The target is transcription elongation factor Spt4 from Candidatus Marsarchaeota.

Target sequence: MPAKSSTLKACKVCKFLNPIKAVVCENCGAQKFSEAWSGLIIIYDPNNSQIARTLSITKRGKYALELY

Starting minibinder: SSDDDDDFLVEFFLLLSKFLGPNYGIDLNFGGSIEEAKGKVMTKKETLDFADDVEEEAKEAGNKKLARLARRFRRWVKRQKKPVNLVIEPVDDD

Backbone model:
Amino acid sequence: MPAKSSTLKACKVCKFLNPIKAVVCENCGAQKFSEAWSGLIIIYDPNNSQIARTLSITKRGKYALELY
Amino acid sequence: SSDDDDDFLVEFFLLLSKFLGPNYGIDLNFGGSIEEAKGKVMTKKETLDFADDVEEEAKEAGNKKLARLARRFRRWVKRQKKPVNLVIEPVDDD
Repeated sequence: MPAKSSTLKACKVCKFLNPIKAVVCENCGAQKFSEAWSGLIIIYDPNNSQIARTLSITKRGKYALELY
Repeated sequence: SSDDDDDFLVEFFLLLSKFLGPNYGIDLNFGGSIEEAKGKVMTKKETLDFADDVEEEAKEAGNKKLARLARRFRRWVKRQKKPVNLVIEPVDDD
């Protein structure tokens, strides 16, 4: 079952989790979002995060693992 | 290096995140800066114990895939020569 957060939506391009009212993705500038996402990842230091390395994440922030 | 390790870790964290619920974020850190984390930062031993707990709970819930991934994750953590920290952090009112 997909999870939905009332406060965050995932960028369809980079999966960065943005505030629900965002017009452009804070990470990549895309304007395509999904409110249906799952897998909440929080990256503080992408240079020392295995998840960030695996997903090629280079900026700190919250990311979804899966979009619907 | 093995792409199999990358694939299983992503799959495990997806299923773990679903297991924990939408109010918790997850990371896996190799001894970097984690002072900004607001939640539990687990030592290697705590991470191993947590993986055992997840495996047991997944088996009781009939979630064979999560149980299998949790067991593989525990073995992966044991193999790491660097400190490995599982971070589980609540997402404030999100």

Every structure here, and every verdict on whether a swap helps or hurts binding, is computed rather than measured.

## Variant 1: position 22

With aspartate in place of the binder's Pro22, predicted affinity decreases sharply. This loop proline rests against target Ala3, and the variant cannot be placed reliably on the target. Losing that nonpolar contact, loosening the backbone or adding a charge could each be responsible. The starting design remains the running best.

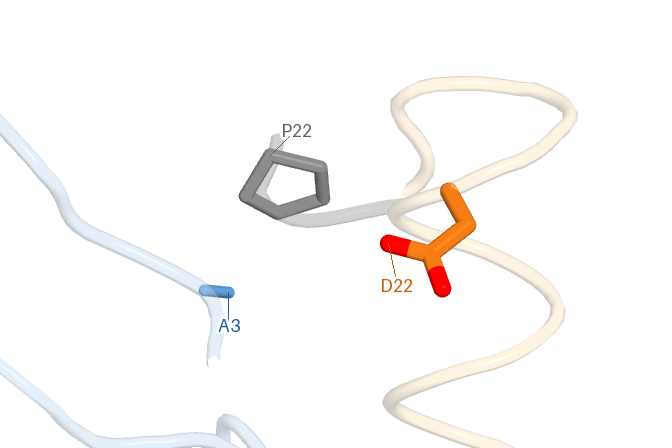
Aspartate (orange) in place of Pro22 (gray), overlaid on the earlier pose beside target Ala3 (blue). Dashes in these pictures mark polar contacts in a single prediction; the text counts only contacts that most of the models share.

## Variant 2: positions 10, 24 and 25

Serine in place of Val10, phenylalanine in place of Tyr24 and methionine in place of Gly25 together rank far worse. Val10, on the binder's first helix, leans on target Thr54. On its first strand, Tyr24 grazes target Leu40, and Gly25 grazes Leu40 and Ile42. No dependable complex emerges. Serine may weaken the helix's packing, or methionine may crowd the strand, but the effects cannot be separated.

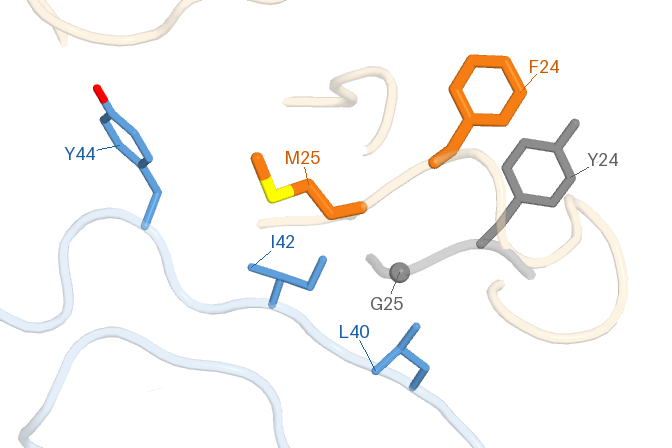
Methionine in place of Gly25 and phenylalanine in place of Tyr24, with target Leu40, Ile42 and Tyr44.

## Variant 3: positions 27, 29 and 94

Predicted binding is greatly reduced by leucine in place of Asp27, alanine in place of Asn29 and serine in place of Asp94. On the binder's first strand, Asp27 hydrogen-bonds to target Ser49 and Asn29 to the backbone of target Asn48, while the terminal Asp94 only brushes target Ser6 and Thr7. The variant's placement is uncertain, but leucine and alanine side chains cannot form hydrogen bonds, which makes the strand swaps the likelier cause.

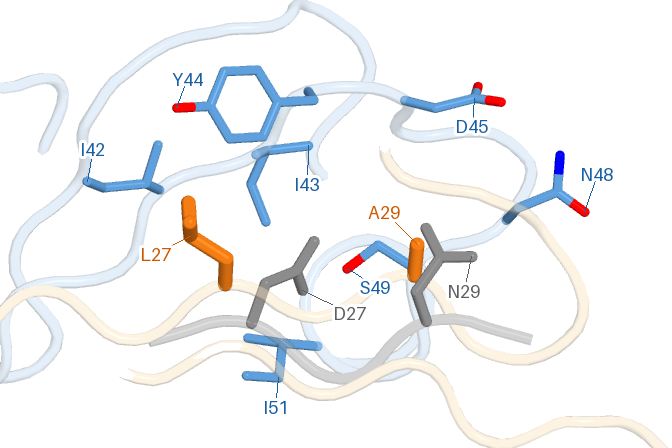
Leucine in place of Asp27 and alanine in place of Asn29, overlaid on the earlier pose near target Tyr44, Asn48 and Ser49.

## Variant 4: position 94

Tyrosine in place of Asp94 leaves predicted binding essentially unchanged. The binder's last residue skims target Ser6 and Thr7 as aspartate, and Thr7 and Lys62 as tyrosine. It seems too loosely engaged for either charge or ring to matter. The swap is not kept.

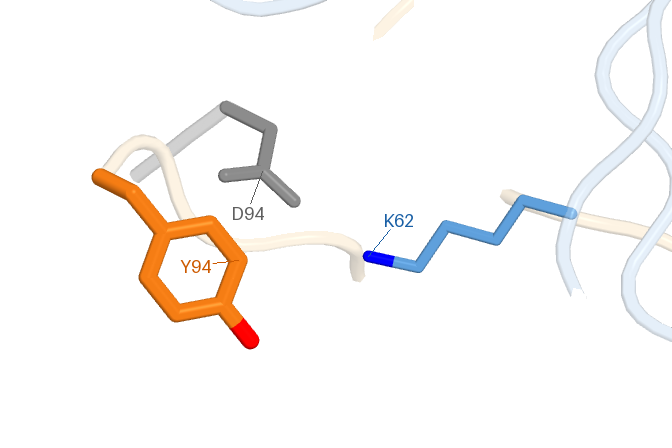
Tyrosine in place of Asp94 near target Lys62, with the old binder overlaid on the new pose.

## Variant 5: position 38

The variant with glycine in place of Lys38 ranks lower. This binder loop lysine hardly reaches target Tyr44, and the variant has no trustworthy bound model, so the contacts do not explain the loss. Glycine may make the loop too flexible.

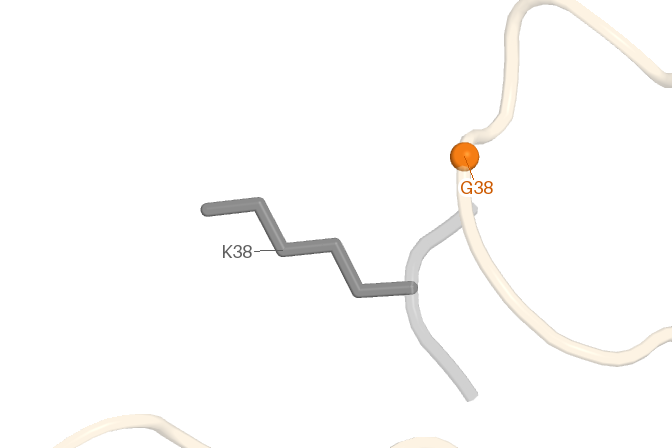
Glycine in place of the binder's Lys38, overlaid on the earlier pose.

## Variant 6: position 6

Predicted affinity decreases with glutamate in place of Asp6. The aspartate, early in the binder's first helix, hydrogen-bonds to target Gln50 and Thr54 and lies against the latter. Glutamate's contacts cannot be read with confidence. Since the charge is the same, the longer, more mobile side chain may fit poorly against the target helix.

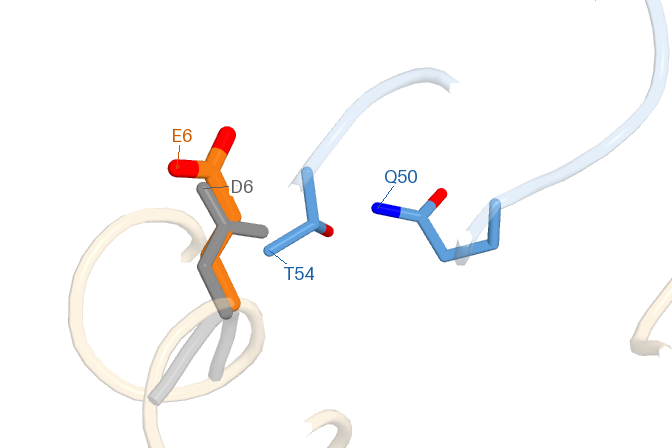
Glutamate in place of Asp6, beside target Gln50 and Thr54.

## Variant 7: positions 13, 25 and 27

This variant has tyrosine in place of Phe13, threonine in place of Gly25 and glutamate in place of Asp27, and it ranks far lower. In the running best, binder Phe13 makes a hydrophobic contact with target Ile51, and binder Asp27 hydrogen-bonds to target Ser49. Without a reliable complex, several explanations remain open: a buried hydroxyl, a crowded strand or an overlong acid. Both variants that replace Gly25 fare badly, though neither tests it alone.

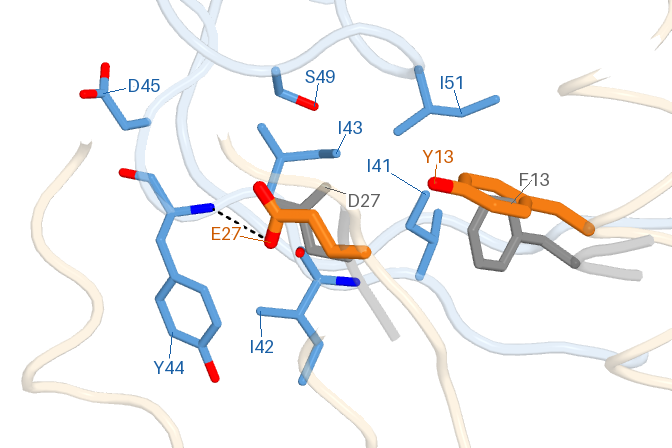
Glutamate in place of Asp27 and tyrosine in place of Phe13, with target residues including Ile41, Ser49 and Ile51.

## Variant 8: position 36

With glycine in place of Glu36, the design ranks about the same. The binder loop loses a salt bridge to target Arg60 and most of its contact with target Tyr44, while binder Pro22 gains a contact with target Lys4. The salt bridge appears dispensable, as surface charge pairs often are. The swap is not carried forward.

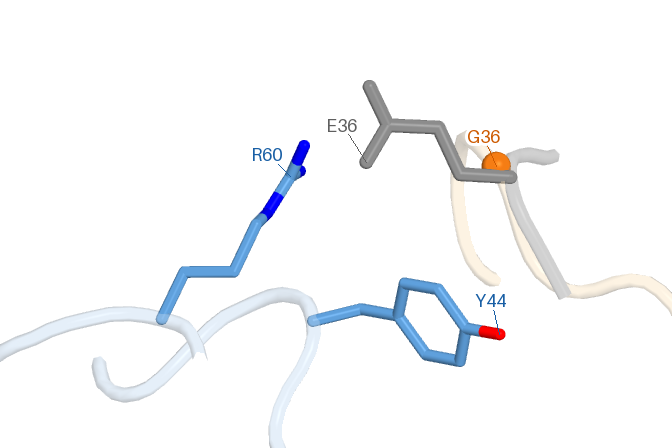
Glycine in place of Glu36, with target Tyr44 and Arg60.

## Variant 9: position 22

Methionine in place of Pro22 reduces predicted binding, though less than aspartate does. Proline's contact with target Ala3 gives way to an uncertain placement. Because a nonpolar replacement also falls short, proline's restraint on the binder loop probably matters, with aspartate's charge perhaps adding a further cost.

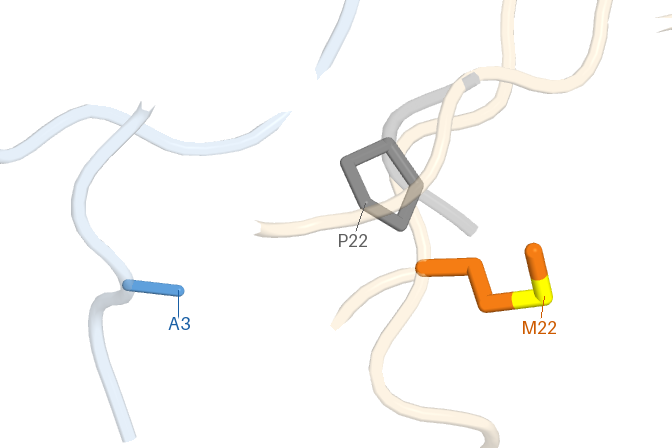
Methionine in place of Pro22, next to target Ala3.

## Variant 10: position 6

Predicted affinity increases with proline in place of Asp6. The hydrogen bonds to target Gln50 and Thr54 disappear, leaving only light contact with both, so the contacts alone do not explain the gain. Proline often suits the first turn of a helix, and a compact, rigid residue may fit here where the longer glutamate does not. This variant becomes the running best.

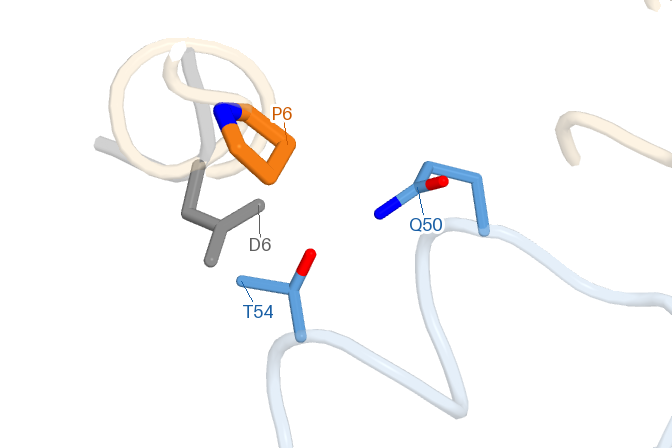
Proline in place of Asp6, beside target Gln50 and Thr54.

## Variant 11: positions 14, 29 and 82

Isoleucine in place of Leu14, serine in place of Asn29 and aspartate in place of Lys82 rank far worse than the running best. Binder Leu14 nestles among target Ser38, Leu65 and Glu66, binder Asn29 lies against target Asn48, and binder Lys82 makes no lasting contact. The variant yields no convincing complex. Isoleucine branches closer to the backbone and may fit the helix site poorly, while serine shortens the reach toward the target, but neither effect is isolated.

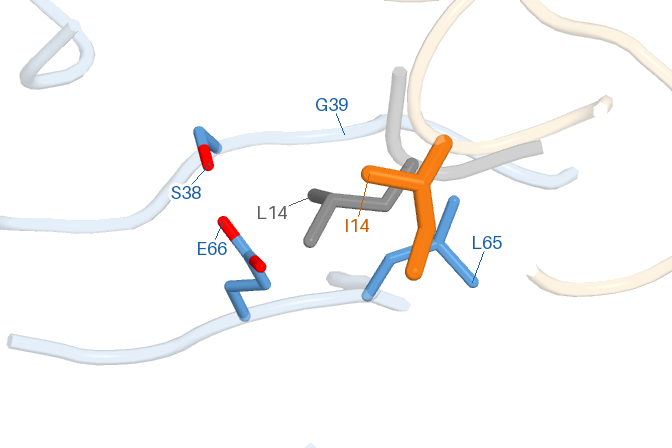
Isoleucine in place of Leu14, with target Ser38, Gly39, Leu65 and Glu66.

## Variant 12: position 22

Aspartate in place of Pro22, now in the binder carrying Pro6, again greatly reduces predicted binding. Here Pro22 only grazes target Leu40, yet the variant has no dependable bound position. So large a loss from so slight a contact suggests that this proline matters mainly for the shape of the loop.

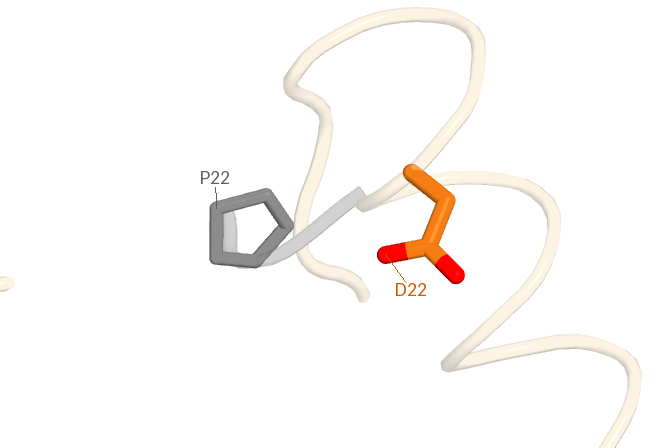
Aspartate in place of the binder's Pro22, overlaid on the earlier pose.

## Variant 13: position 30

Predicted binding is improved by valine in place of Phe30. This binder strand position keeps its backbone hydrogen bond with target Asn48 but gives up the ring's packing against target Ser49 and Gln50. No new contact accounts for the gain. Valine's preference for strands, or its smaller bulk, may help the backbone pairing. Val30 joins Pro6 in the running best.

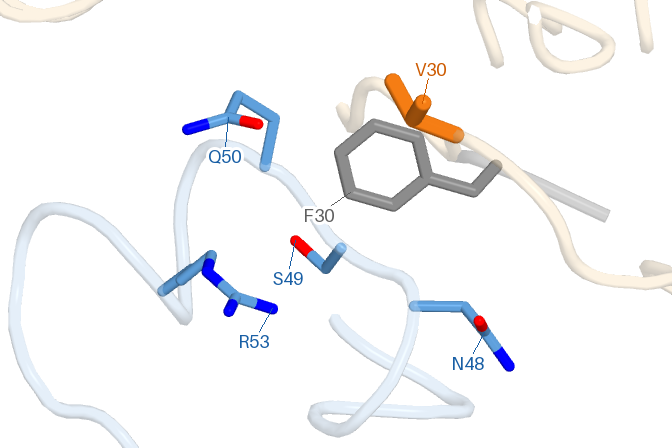
Valine in place of Phe30, with target Asn48, Ser49, Gln50 and Arg53.

## Variant 14: positions 17, 26 and 36

With tyrosine in place of Ser17, phenylalanine in place of Ile26 and valine in place of Glu36, predicted affinity increases greatly. On the binder's first helix, Ser17 touches target Gly39 and hydrogen-bonds to the backbone of target Leu40. Tyrosine trades that bond for broader packing across target Ser38, Gly39 and Leu40, where glycine's lack of a side chain plausibly leaves room for a flat ring. Binder Phe26 preserves the backbone hydrogen bonds with target Leu40 and Ile42.

In the binder loop, Val36 loses the salt bridge to target Arg60 but still meets target Tyr44, which now contacts binder Ile34 instead of Ala37. Binder Val91 no longer rests on target Leu40. Better nonpolar coverage may explain the gain, although no single swap can take the credit. All three enter the running best.

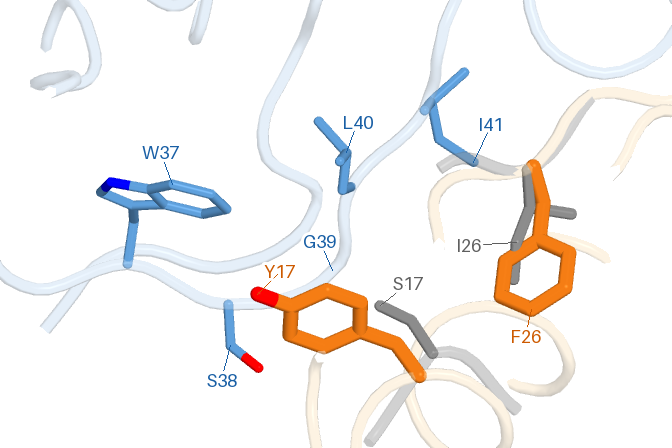
Tyrosine in place of Ser17 and phenylalanine in place of Ile26, with target Trp37, Ser38, Gly39, Leu40 and Ile41.

## Variant 15: position 28

Proline in place of Leu28 ranks far lower. The leucine, within the binder's first strand, lies against target Gln50 and shares a backbone hydrogen bond with it. The variant cannot be positioned with confidence. Proline lacks an amide hydrogen and distorts strands, so it probably disrupts this pairing.

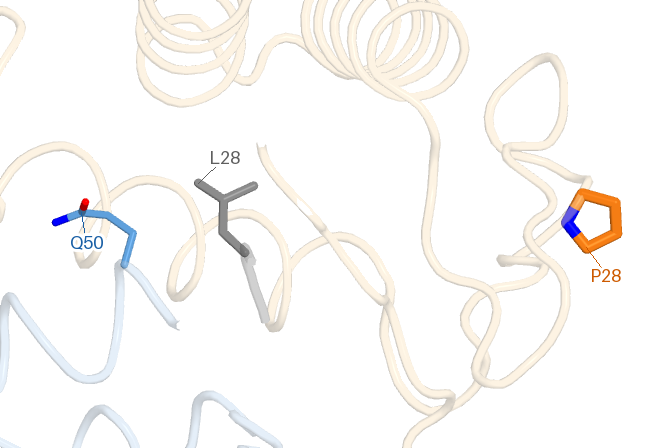
Proline in place of Leu28, overlaid on the earlier pose beside target Gln50.

## Variant 16: positions 26, 35 and 36

Predicted affinity decreases steeply with leucine in place of Phe26, arginine in place of Glu35 and alanine in place of Val36. Binder position 26 loses its backbone hydrogen bonds and only skims target Leu40, Ile41 and Ile42. Target Tyr44 loses its packing with binder positions 34 and 36, while position 35 stays in marginal contact with it. Binder Asn29 also comes away from target Asn48. The smaller side chains may seat the strand and loop less securely, though the blame cannot be divided among the three swaps.

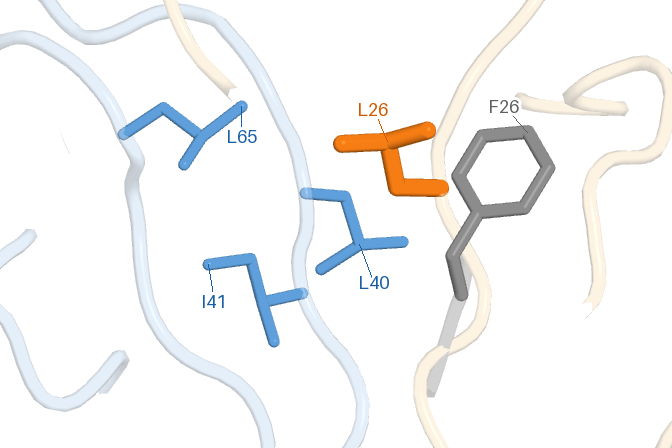
Leucine in place of Phe26, with target Leu40, Ile41 and Leu65.

## Variant 17: positions 9, 14 and 28

The variant with glutamine in place of Leu9, tyrosine in place of Leu14 and tyrosine in place of Leu28 ranks far worse. All three binder leucines press against the target: Leu9 on Gln50 and Ile51, Leu14 on Ser38, Leu65 and Glu66, and Leu28 on Gln50. No reliable complex is obtained. A polar amide and two bulky rings may be poor matches for spaces that leucine fills, but their separate effects are unknown.

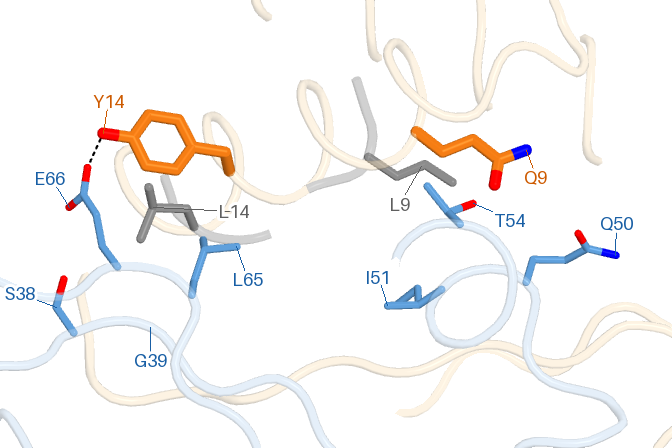
Tyrosine in place of Leu14 and glutamine in place of Leu9, with target residues including Ser38, Gln50, Ile51, Leu65 and Glu66.

## The overall best

Variant 14 is the best design, carrying Pro6, Tyr17, Phe26, Val30 and Val36. It ranks far higher than the start, and its interface is predicted with confidence.

Final sequence: SSDDDPDFLVEFFLLLYKFLGPNYGFDLNVGGSIEVAKGKVMTKKETLDFADDVEEEAKEAGNKKLARLARRFRRWVKRQKKPVNLVIEPVDDD

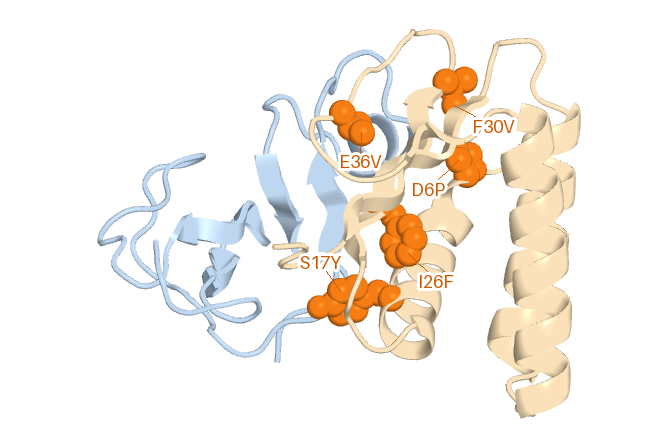
The final complex, with the target pale blue, the binder pale orange and the side chains that differ from the start as orange spheres.

## What Spt4 wants from a binder

The predictions favor a binder strand whose backbone pairs with the target: position 26 with Leu40 and Ile42, position 28 with Gln50 and position 30 with Asn48. Valine is preferred to phenylalanine at 30. The best design has an aromatic ring at 26, leucine at 28 and short polar side chains at 27 and 29, facing target Ser49 and Asn48, although these side chains are mostly tested in combination.

Alongside that strand, the favored binder helix is largely hydrophobic. It presents Pro6, Leu9 and Phe13 to target Gln50 and Ile51, and Val10 and Leu14 to the surface around target Leu65. Its Tyr17 covers target Ser38 through Leu40, and its Lys18 forms a salt bridge with target Glu66. Target Tyr44 receives nonpolar packing from binder Ile34 and Val36 and a hydrogen bond from binder Glu89.

The predictions argue against replacing binder Pro22, especially with aspartate, and against proline at 28, glutamate at 6 or glycine at 38. Combined swaps also suggest caution about enlarging binder Gly25 or reshaping Leu14. The salt bridge to target Arg60 and the hydrogen bonds from binder position 6 appear expendable, so the priorities suggested by the models are backbone pairing, loop shape and well-fitted nonpolar packing.